# Fitting a nanobody to a fungal lectin domain

A tyrosine sits on a strand of the CCL2-like lectin domain-containing protein from *Rhizoctonia solani*, offering a ring to pack against and a hydroxyl for hydrogen bonding. Valines, glycines and charged residues surround it, forming the site for our nanobody.

Target: MPELYPSNGTYIIYNRVLSPNGKQLAMTFNGNGQSITATPLNAQDTKQQWVVQRYGPGRTGGSVYEIKPVENRNLEAGGSNNGTIVTIPVGSYVFSIYQHDTGYLIKNGDRRYPWALSPAAGGSSVIASSDSADEKQRWWFQPV

Starting nanobody: EVQLVESGGGLVQAGGSLRLSCVASGITIENEKLAWYRQPPGNERDWVATINDKRTIYADSVKGRFTVSRDNAKNTLYLQMNSLEPEDTATYYCWDNKSEIWGQGTLVTVSS

Here is the predicted structure of the unmutated complex.
Amino acid sequence: MPELYPSNGTYIIYNRVLSPNGKQLAMTFNGNGQSITATPLNAQDTKQQWVVQRYGPGRTGGSVYEIKPVENRNLEAGGSNNGTIVTIPVGSYVFSIYQHDTGYLIKNGDRRYPWALSPAAGGSSVIASSDSADEKQRWWFQPV
Amino acid sequence: EVQLVESGGGLVQAGGSLRLSCVASGITIENEKLAWYRQPPGNERDWVATINDKRTIYADSVKGRFTVSRDNAKNTLYLQMNSLEPEDTATYYCWDNKSEIWGQGTLVTVSS
Repeated sequence: MPELYPSNGTYIIYNRVLSPNGKQLAMTFNGNGQSITATPLNAQDTKQQWVVQRYGPGRTGGSVYEIKPVENRNLEAGGSNNGTIVTIPVGSYVFSIYQHDTGYLIKNGDRRYPWALSPAAGGSSVIASSDSADEKQRWWFQPV
Repeated sequence: EVQLVESGGGLVQAGGSLRLSCVASGITIENEKLAWYRQPPGNERDWVATINDKRTIYADSVKGRFTVSRDNAKNTLYLQMNSLEPEDTATYYCWDNKSEIWGQGTLVTVSS
């Protein structure tokens, strides 16, 4: 049974919606200041591996998380002015992560803006979006 | 034994201010990752702010109105709350990341 709130660990994080070619689309690190993109899942690609660290007890539902690329733990996921999720130096952002309906939501700390793909296609940037039932706003966390 | 004790809650009118304290023992708060959470009546605990060794990160709903600070000499974390609104009514808790210990909470009631 999947956990309602993820435990600390390293994960491949991929979207519930497949690409048009039927590929799983995993969050992919592209370097300091660059957007997090979705690319076809490759379990051997360390650019698709993320350290997820919880701040909170996990059981109460109020926890927030840092999300850091395995390739450079001095960076973290963060917001940007154009609504894309980028990797930037650590210490500026936390996110809420919790299971809901068919997958996990990843939202800003206030739980207002879920991460999504639009569209679910290889190379698409991960964006902060308006909350909805859209399956492109749902993610799965696969332990590495 | 890590212990966190919150104080400073009370009844305040909308637009008012309060400062909450979280006195720590069993840990040294300097450079410690600490957080403030709040639990509105009948709801789950919500994240308010996290302080780490570099900066403080705030929930959007409190940004600009709330300020976290430390007094390392008193081993105390503060939450300064300004421009309070009725939706800020909650029990406020501090939380230590390393020990995973909560304080007992202090109630803030904001009346209209």

Every structure here is modelled, and every verdict on binding is a prediction from that model rather than a measurement. Each mutant builds on the reference, the best design so far. Mutated residues always belong to the binder, and numbering is sequential along each chain.

## Mutant 1

Lys33 and Asn97 touch target Tyr55, Lys33 also pairs with target Glu66, and Thr50 and Ala59 only graze the surface. Do Lys33→Asn, Thr50→Met, Ala59→Phe and Asn97→Phe tighten or loosen binding?

Prediction: Binding loosens. No reliable pose emerges, though losing the lysine's charge may contribute.

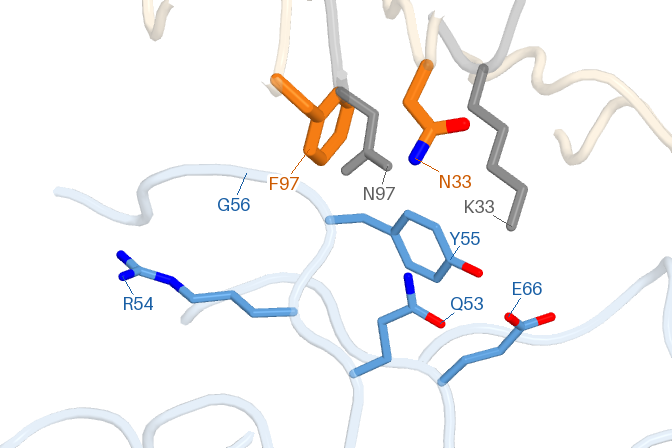
Asn97→Phe and Lys33→Asn, with old side chains gray, new ones orange, and target residues including Tyr55 and Glu66 blue. Each close-up shows one of several predicted models, with close polar atoms joined by dashes; the text counts only contacts that most of the models share.

## Mutant 2

Do Lys33→Arg and Asn97→His, both replacing neighbours of target Tyr55, damage the interface?

Prediction: Yes, binding likely suffers. The model cannot place this mutant confidently, so the cause stays open.

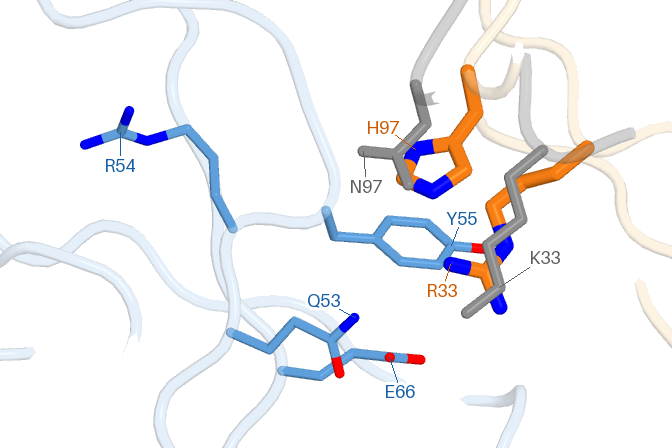
Lys33→Arg and Asn97→His beside target Tyr55 and Glu66.

## Mutant 3

Binder Arg55 hydrogen-bonds to target Ser92, Lys54 brushes target Val90, and Asn97 meets target Tyr55. How would Lys54→Thr, Arg55→Leu and Asn97→Thr fare?

Prediction: Likely worse than the reference. The pose is uncertain, but removing positive charge near the target's glutamates may hurt.

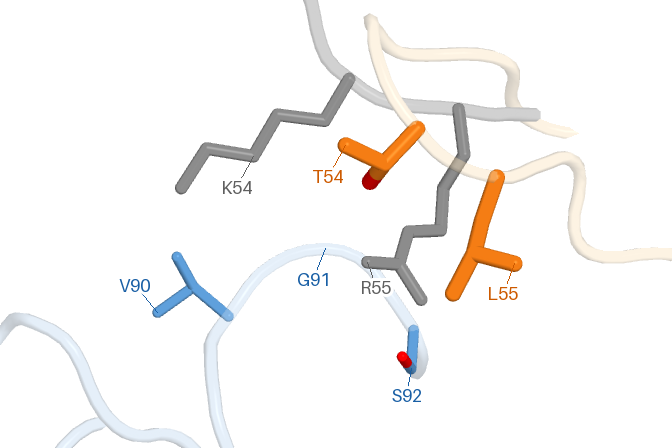
Arg55→Leu and Lys54→Thr near target Val90, Gly91 and Ser92.

## Mutant 4

Ile57 lies along the target's Gly91–Val94 loop, Trp95 covers target Gly56, and Lys33 and Asn97 flank target Tyr55. How do Lys33→Val, Ile57→Ser, Trp95→Tyr and Asn97→Leu affect affinity?

Prediction: Affinity decreases. There is no dependable pose, and the smaller side chains may give up too much packing.

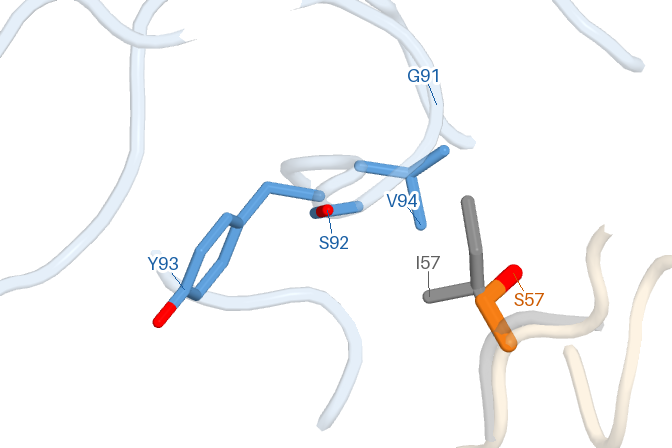
Ile57→Ser laid onto the reference pose, beside target Gly91–Val94.

## Mutant 5

Lys33 bonds to target Tyr55 and Glu66, while Asn52 hardly reaches target Gly91. With Lys33→Arg and Asn52→Lys, is binding tighter or looser?

Prediction: Much tighter, and this becomes the reference. Arg33 keeps the tyrosine packing and the salt bridge, Lys52 finds no steady partner, and binder Arg55 loses its bond to target Ser92. These contacts do not explain the gain, though extra positive charge may help.

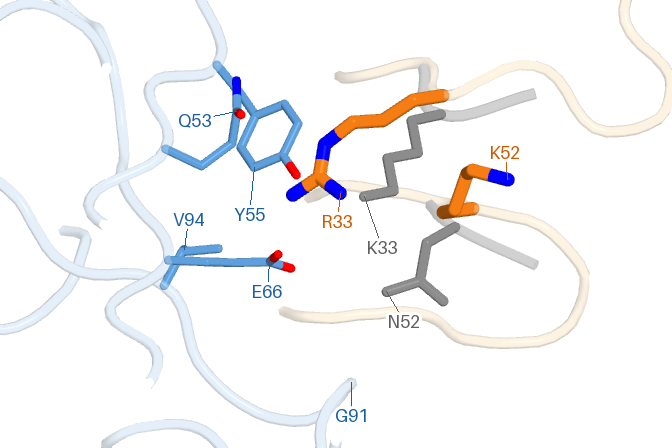
Lys33→Arg and Asn52→Lys near target Tyr55, Glu66 and Gly91.

## Mutant 6

Ile57 rests on the target's Gly91–Val94 loop, and Trp95 and Asn97 on its Tyr55. Do Ile57→Tyr, Trp95→Tyr and Asn97→Leu harm the interface?

Prediction: Yes, binding likely suffers badly. No clear pose forms; perhaps a tyrosine is too bulky against the loop.

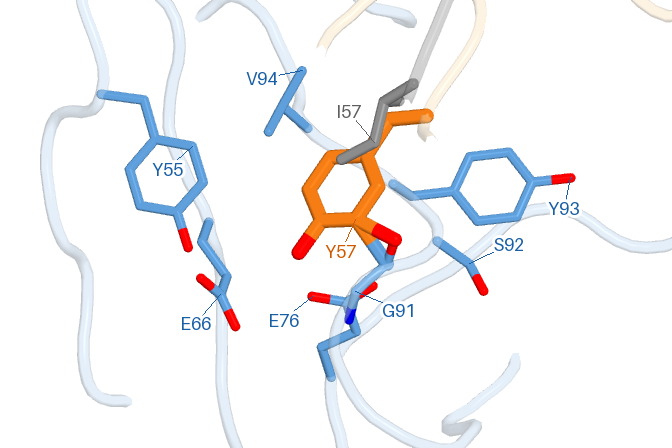
Ile57→Tyr beside target Gly91–Val94.

## Mutant 7

Thr50 has no steady contact, Ile57 spans target Gly91–Val94, and Asn97 touches target Tyr55. How would the binder fare with Thr50→Ile, Ile57→Val and Asn97→Leu?

Prediction: Likely better, and all three carry forward. Ile50 settles against target Tyr55, Val64 and Val94, Val57 keeps target Ser92 and Tyr93, and Leu97 stays on target Tyr55.

The pose shifts, giving salt bridges from binder Lys52 to target Glu66 and from binder Asp46 to target Arg111, while binder Tyr37 and Glu44 lose contacts. Covering the hydrophobic patch plausibly helps, though no mutation is tested alone.

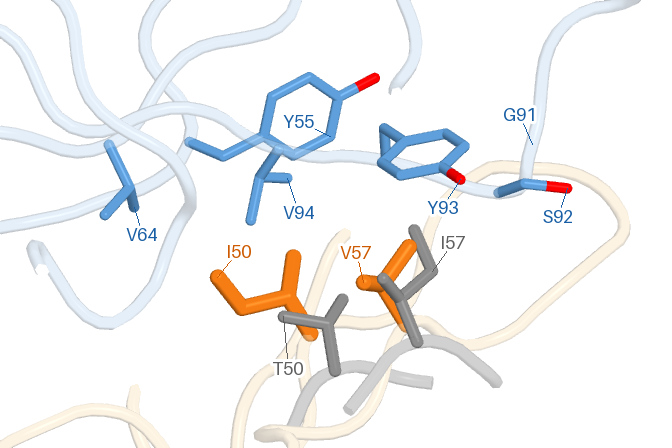
Ile57→Val and Thr50→Ile with target Tyr55, Val64 and Gly91–Val94.

## Mutant 8

Val57 touches target Ser92 and Tyr93, Leu97 meets target Tyr55, and Glu100 pairs with target Arg54. What do Val57→Pro, Leu97→His and Glu100→Asp do to affinity?

Prediction: Affinity drops sharply. Proline still contacts the loop, but histidine only skims target Tyr55. Aspartate, probably too short, loses the salt bridge, and binder Asp46 also parts from target Arg111.

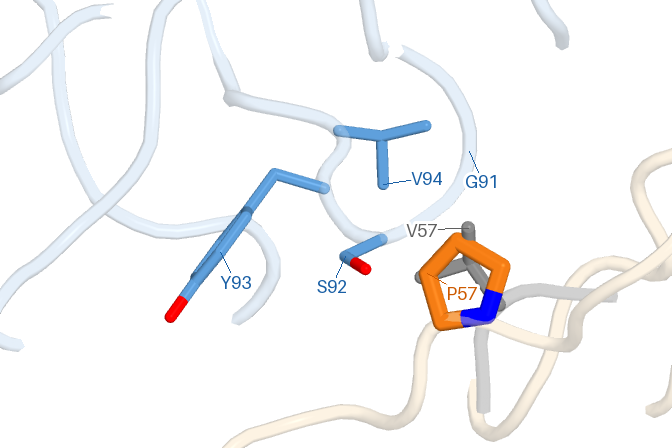
Val57→Pro against target Gly91–Val94.

## Mutant 9

Arg33 and Trp95 contact target Tyr55, while Arg55 and Val57 contact target Ser92. Do Arg33→Pro, Arg55→Met, Val57→Leu and Trp95→Lys strengthen or weaken binding?

Prediction: Binding is far weaker. With no trustworthy pose, lost packing around the tyrosine is only a guess.

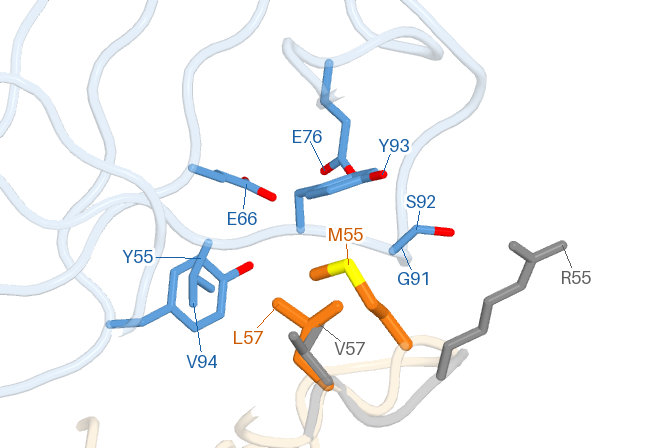
Val57→Leu and Arg55→Met laid onto the reference pose, near target Gly91–Val94.

## Mutant 10

Arg33, Ile50 and Leu97 all press against target Tyr55. Do Arg33→Gly, Ile50→Pro and Leu97→Asn damage the interface?

Prediction: Yes, likely severely. Gly33 loses contact, Pro50 just grazes target Val94, and Asn97 bonds to the tyrosine's backbone. New polar contacts apparently cannot replace packing around the ring.

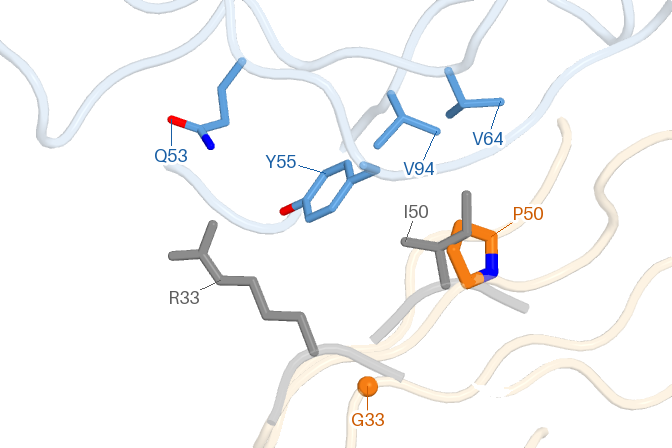
Ile50→Pro and Arg33→Gly near target Tyr55, Val64 and Val94.

## Mutant 11

Arg33 hydrogen-bonds to target Tyr55, and Leu97 leans on it. How would Arg33→Thr with Leu97→Val fare?

Prediction: Likely far worse. Both new residues touch the tyrosine, but the hydrogen bond disappears, as does binder Arg55's bond to target Ser92. Losing arginine's reach and charge is a plausible cause.

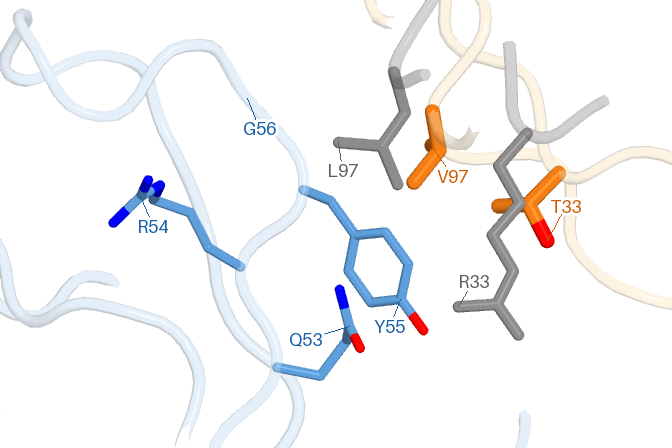
Leu97→Val and Arg33→Thr around target Tyr55.

## Mutant 12

Arg55 and Val57 meet the target loop at Ser92, and Leu97 touches target Tyr55. How does affinity respond to Arg55→Gln, Val57→Asn and Leu97→Tyr?

Prediction: It falls steeply. The pose is unresolved, but polar asparagine may suit the loop less well than valine.

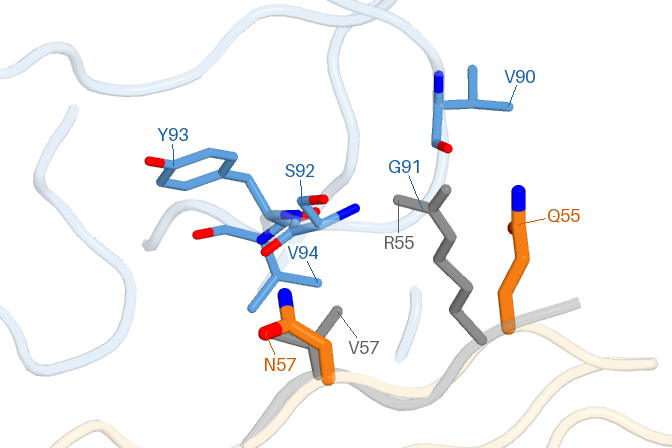
Val57→Asn and Arg55→Gln laid onto the reference pose, beside target Val90–Val94.

## Mutant 13

In the reference, Lys52 pairs with target Glu66 and Glu76, Arg55 bonds to target Ser92, and Glu30 and Ser99 lack steady partners. Is binding tighter or looser with Glu30→Ser, Lys52→Glu, Arg55→Lys and Ser99→Thr?

Prediction: Much looser. No convincing pose appears, and Glu52 probably repels the target's glutamates.

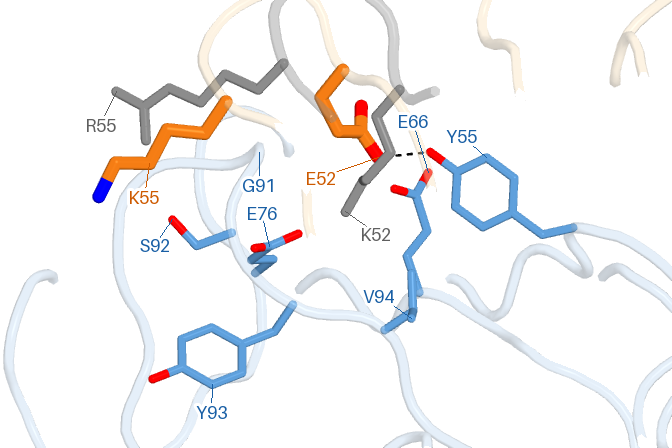
Lys52→Glu and Arg55→Lys near target Glu66, Glu76 and Ser92.

## Mutant 14

Arg33, Ile50, Lys52 and Leu97 surround target Tyr55. Do Arg33→Lys, Ile50→Thr, Lys52→Asn and Leu97→Asn hurt the interface?

Prediction: Yes, binding likely suffers greatly, and the placement is uncertain. This is the starting sequence apart from Val57, suggesting that valine alone cannot supply the earlier gains.

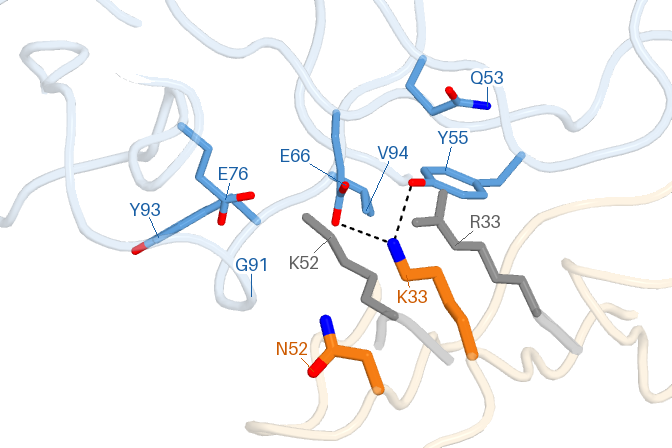
Lys52→Asn and Arg33→Lys near target Tyr55, Glu66 and Glu76.

## Mutant 15

Ile50 covers the hydrophobic patch, Lys52 and Glu100 form salt bridges, and Arg55 bonds to target Ser92. How would Ile50→Ser, Lys52→Asn, Arg55→Gln and Glu100→Gln fare?

Prediction: Likely far worse. The model settles on no pose, perhaps because packing and charge pairing go at once.

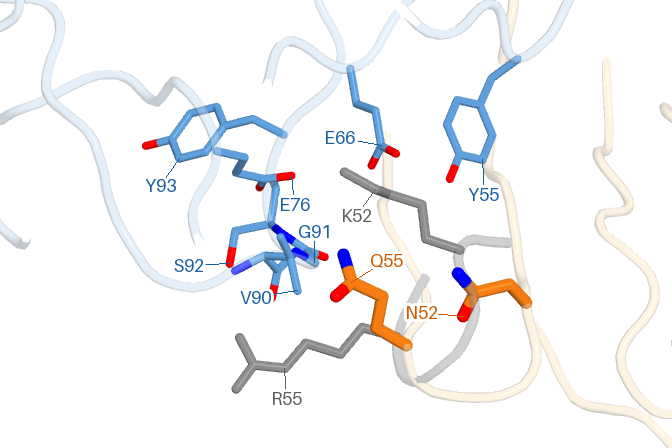
Lys52→Asn and Arg55→Gln laid onto the reference pose, near target Glu66, Glu76 and Ser92.

## Mutant 16

Arg33, Lys52 and Leu97 touch target Tyr55, with Lys52 also reaching the glutamates. What happens to affinity with Arg33→Gln, Lys52→Leu and Leu97→Asp?

Prediction: It decreases greatly. Gln33 and Leu52 still meet the tyrosine, and Asp97 bonds to the backbone of target Gly56. Leucine cannot form salt bridges, so packing alone seems insufficient here.

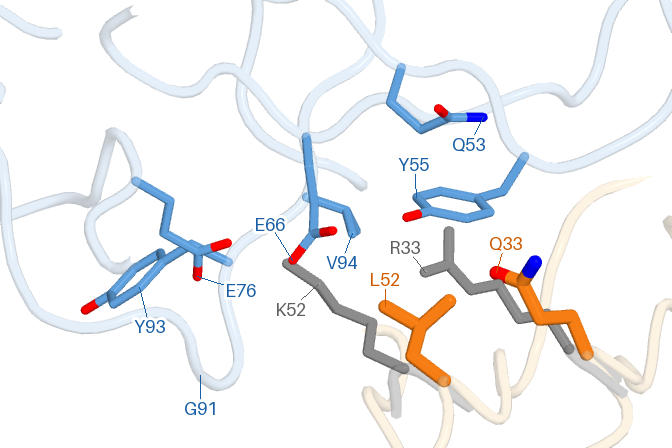
Lys52→Leu and Arg33→Gln beside target Tyr55, Glu66 and Glu76.

## Mutant 17

Lys52 links target Glu66, Glu76 and the Tyr93 backbone, while Leu97 rests on target Tyr55. Do Lys52→Asn and Leu97→Asn tighten or loosen binding?

Prediction: Binding is far looser. Both asparagines touch target Tyr55, and Asn52 hydrogen-bonds to target Glu66. A neutral amide seems a poor substitute for lysine's charge, although Asn97 may share the blame.

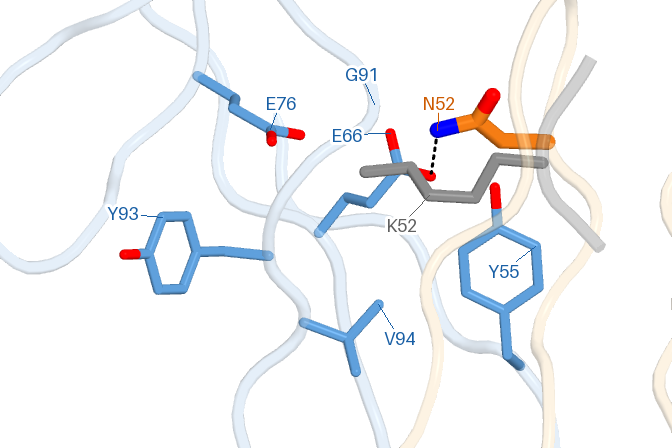
Lys52→Asn with target Tyr55, Glu66, Glu76 and Tyr93.

## Mutant 18

Asn31 and Asp53 lack steady contacts, Arg55 meets target Gly91 and Ser92, and Leu97 touches target Tyr55. Do Asn31→Asp, Asp53→Thr, Arg55→Lys and Leu97→Val damage the interface?

Prediction: No, they likely benefit binding, and all four are kept. Lys55 stays on target Gly91 without the serine bond, and Val97 holds the tyrosine. Elsewhere, binder Val57 gains target Val94, binder Asp60 pairs with target Arg112, and binder Trp95 bonds to the backbone of target Tyr55. The benefit may therefore be indirect.

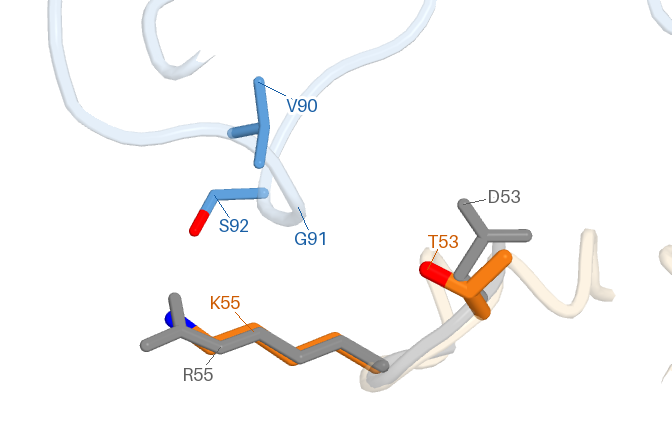
Arg55→Lys and Asp53→Thr near target Val90, Gly91 and Ser92.

## What this target wants

Mutant 18 is the best design overall, with a confidently modelled interface and far better predicted binding than the start.

Final nanobody: EVQLVESGGGLVQAGGSLRLSCVASGITIEDERLAWYRQPPGNERDWVAIIKTKKTVYADSVKGRFTVSRDNAKNTLYLQMNSLEPEDTATYYCWDVKSEIWGQGTLVTVSS

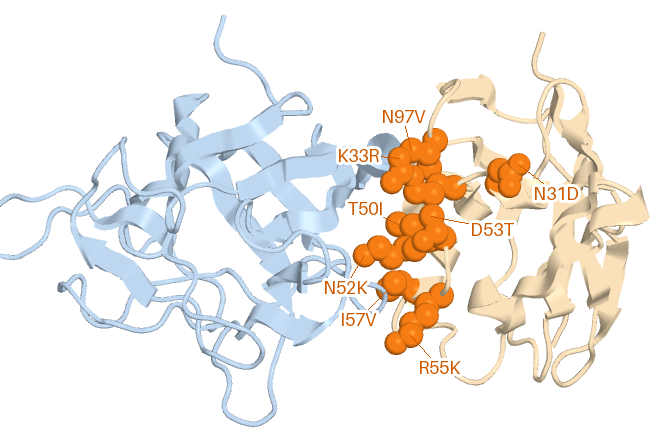
The final complex, target pale blue and binder pale orange, with side chains that differ from the start as orange spheres.

The predictions favor enclosing target Tyr55 with binder Arg33, Trp95 and aliphatic side chains: isoleucine at 50, which also reaches target Val94, and valine or leucine at 97. They also favor a lysine at binder position 52, facing target Glu66 and Glu76.

Along the target's Gly91–Val94 loop, the preferred designs carry a compact hydrophobic residue at 57 and a positive one at 55. Binder Trp47 covers the target's valines, binder Tyr37 and Trp102 meet target Pro57, and binder Asp46, Asp60 and Glu100 pair with target arginines.

Because the mutations come in groups, the warnings are inferences. The predictions argue against neutral or acidic residues at binder position 52, short ones at 33, polar or aromatic ones at 57, and shortening or neutralizing Glu100.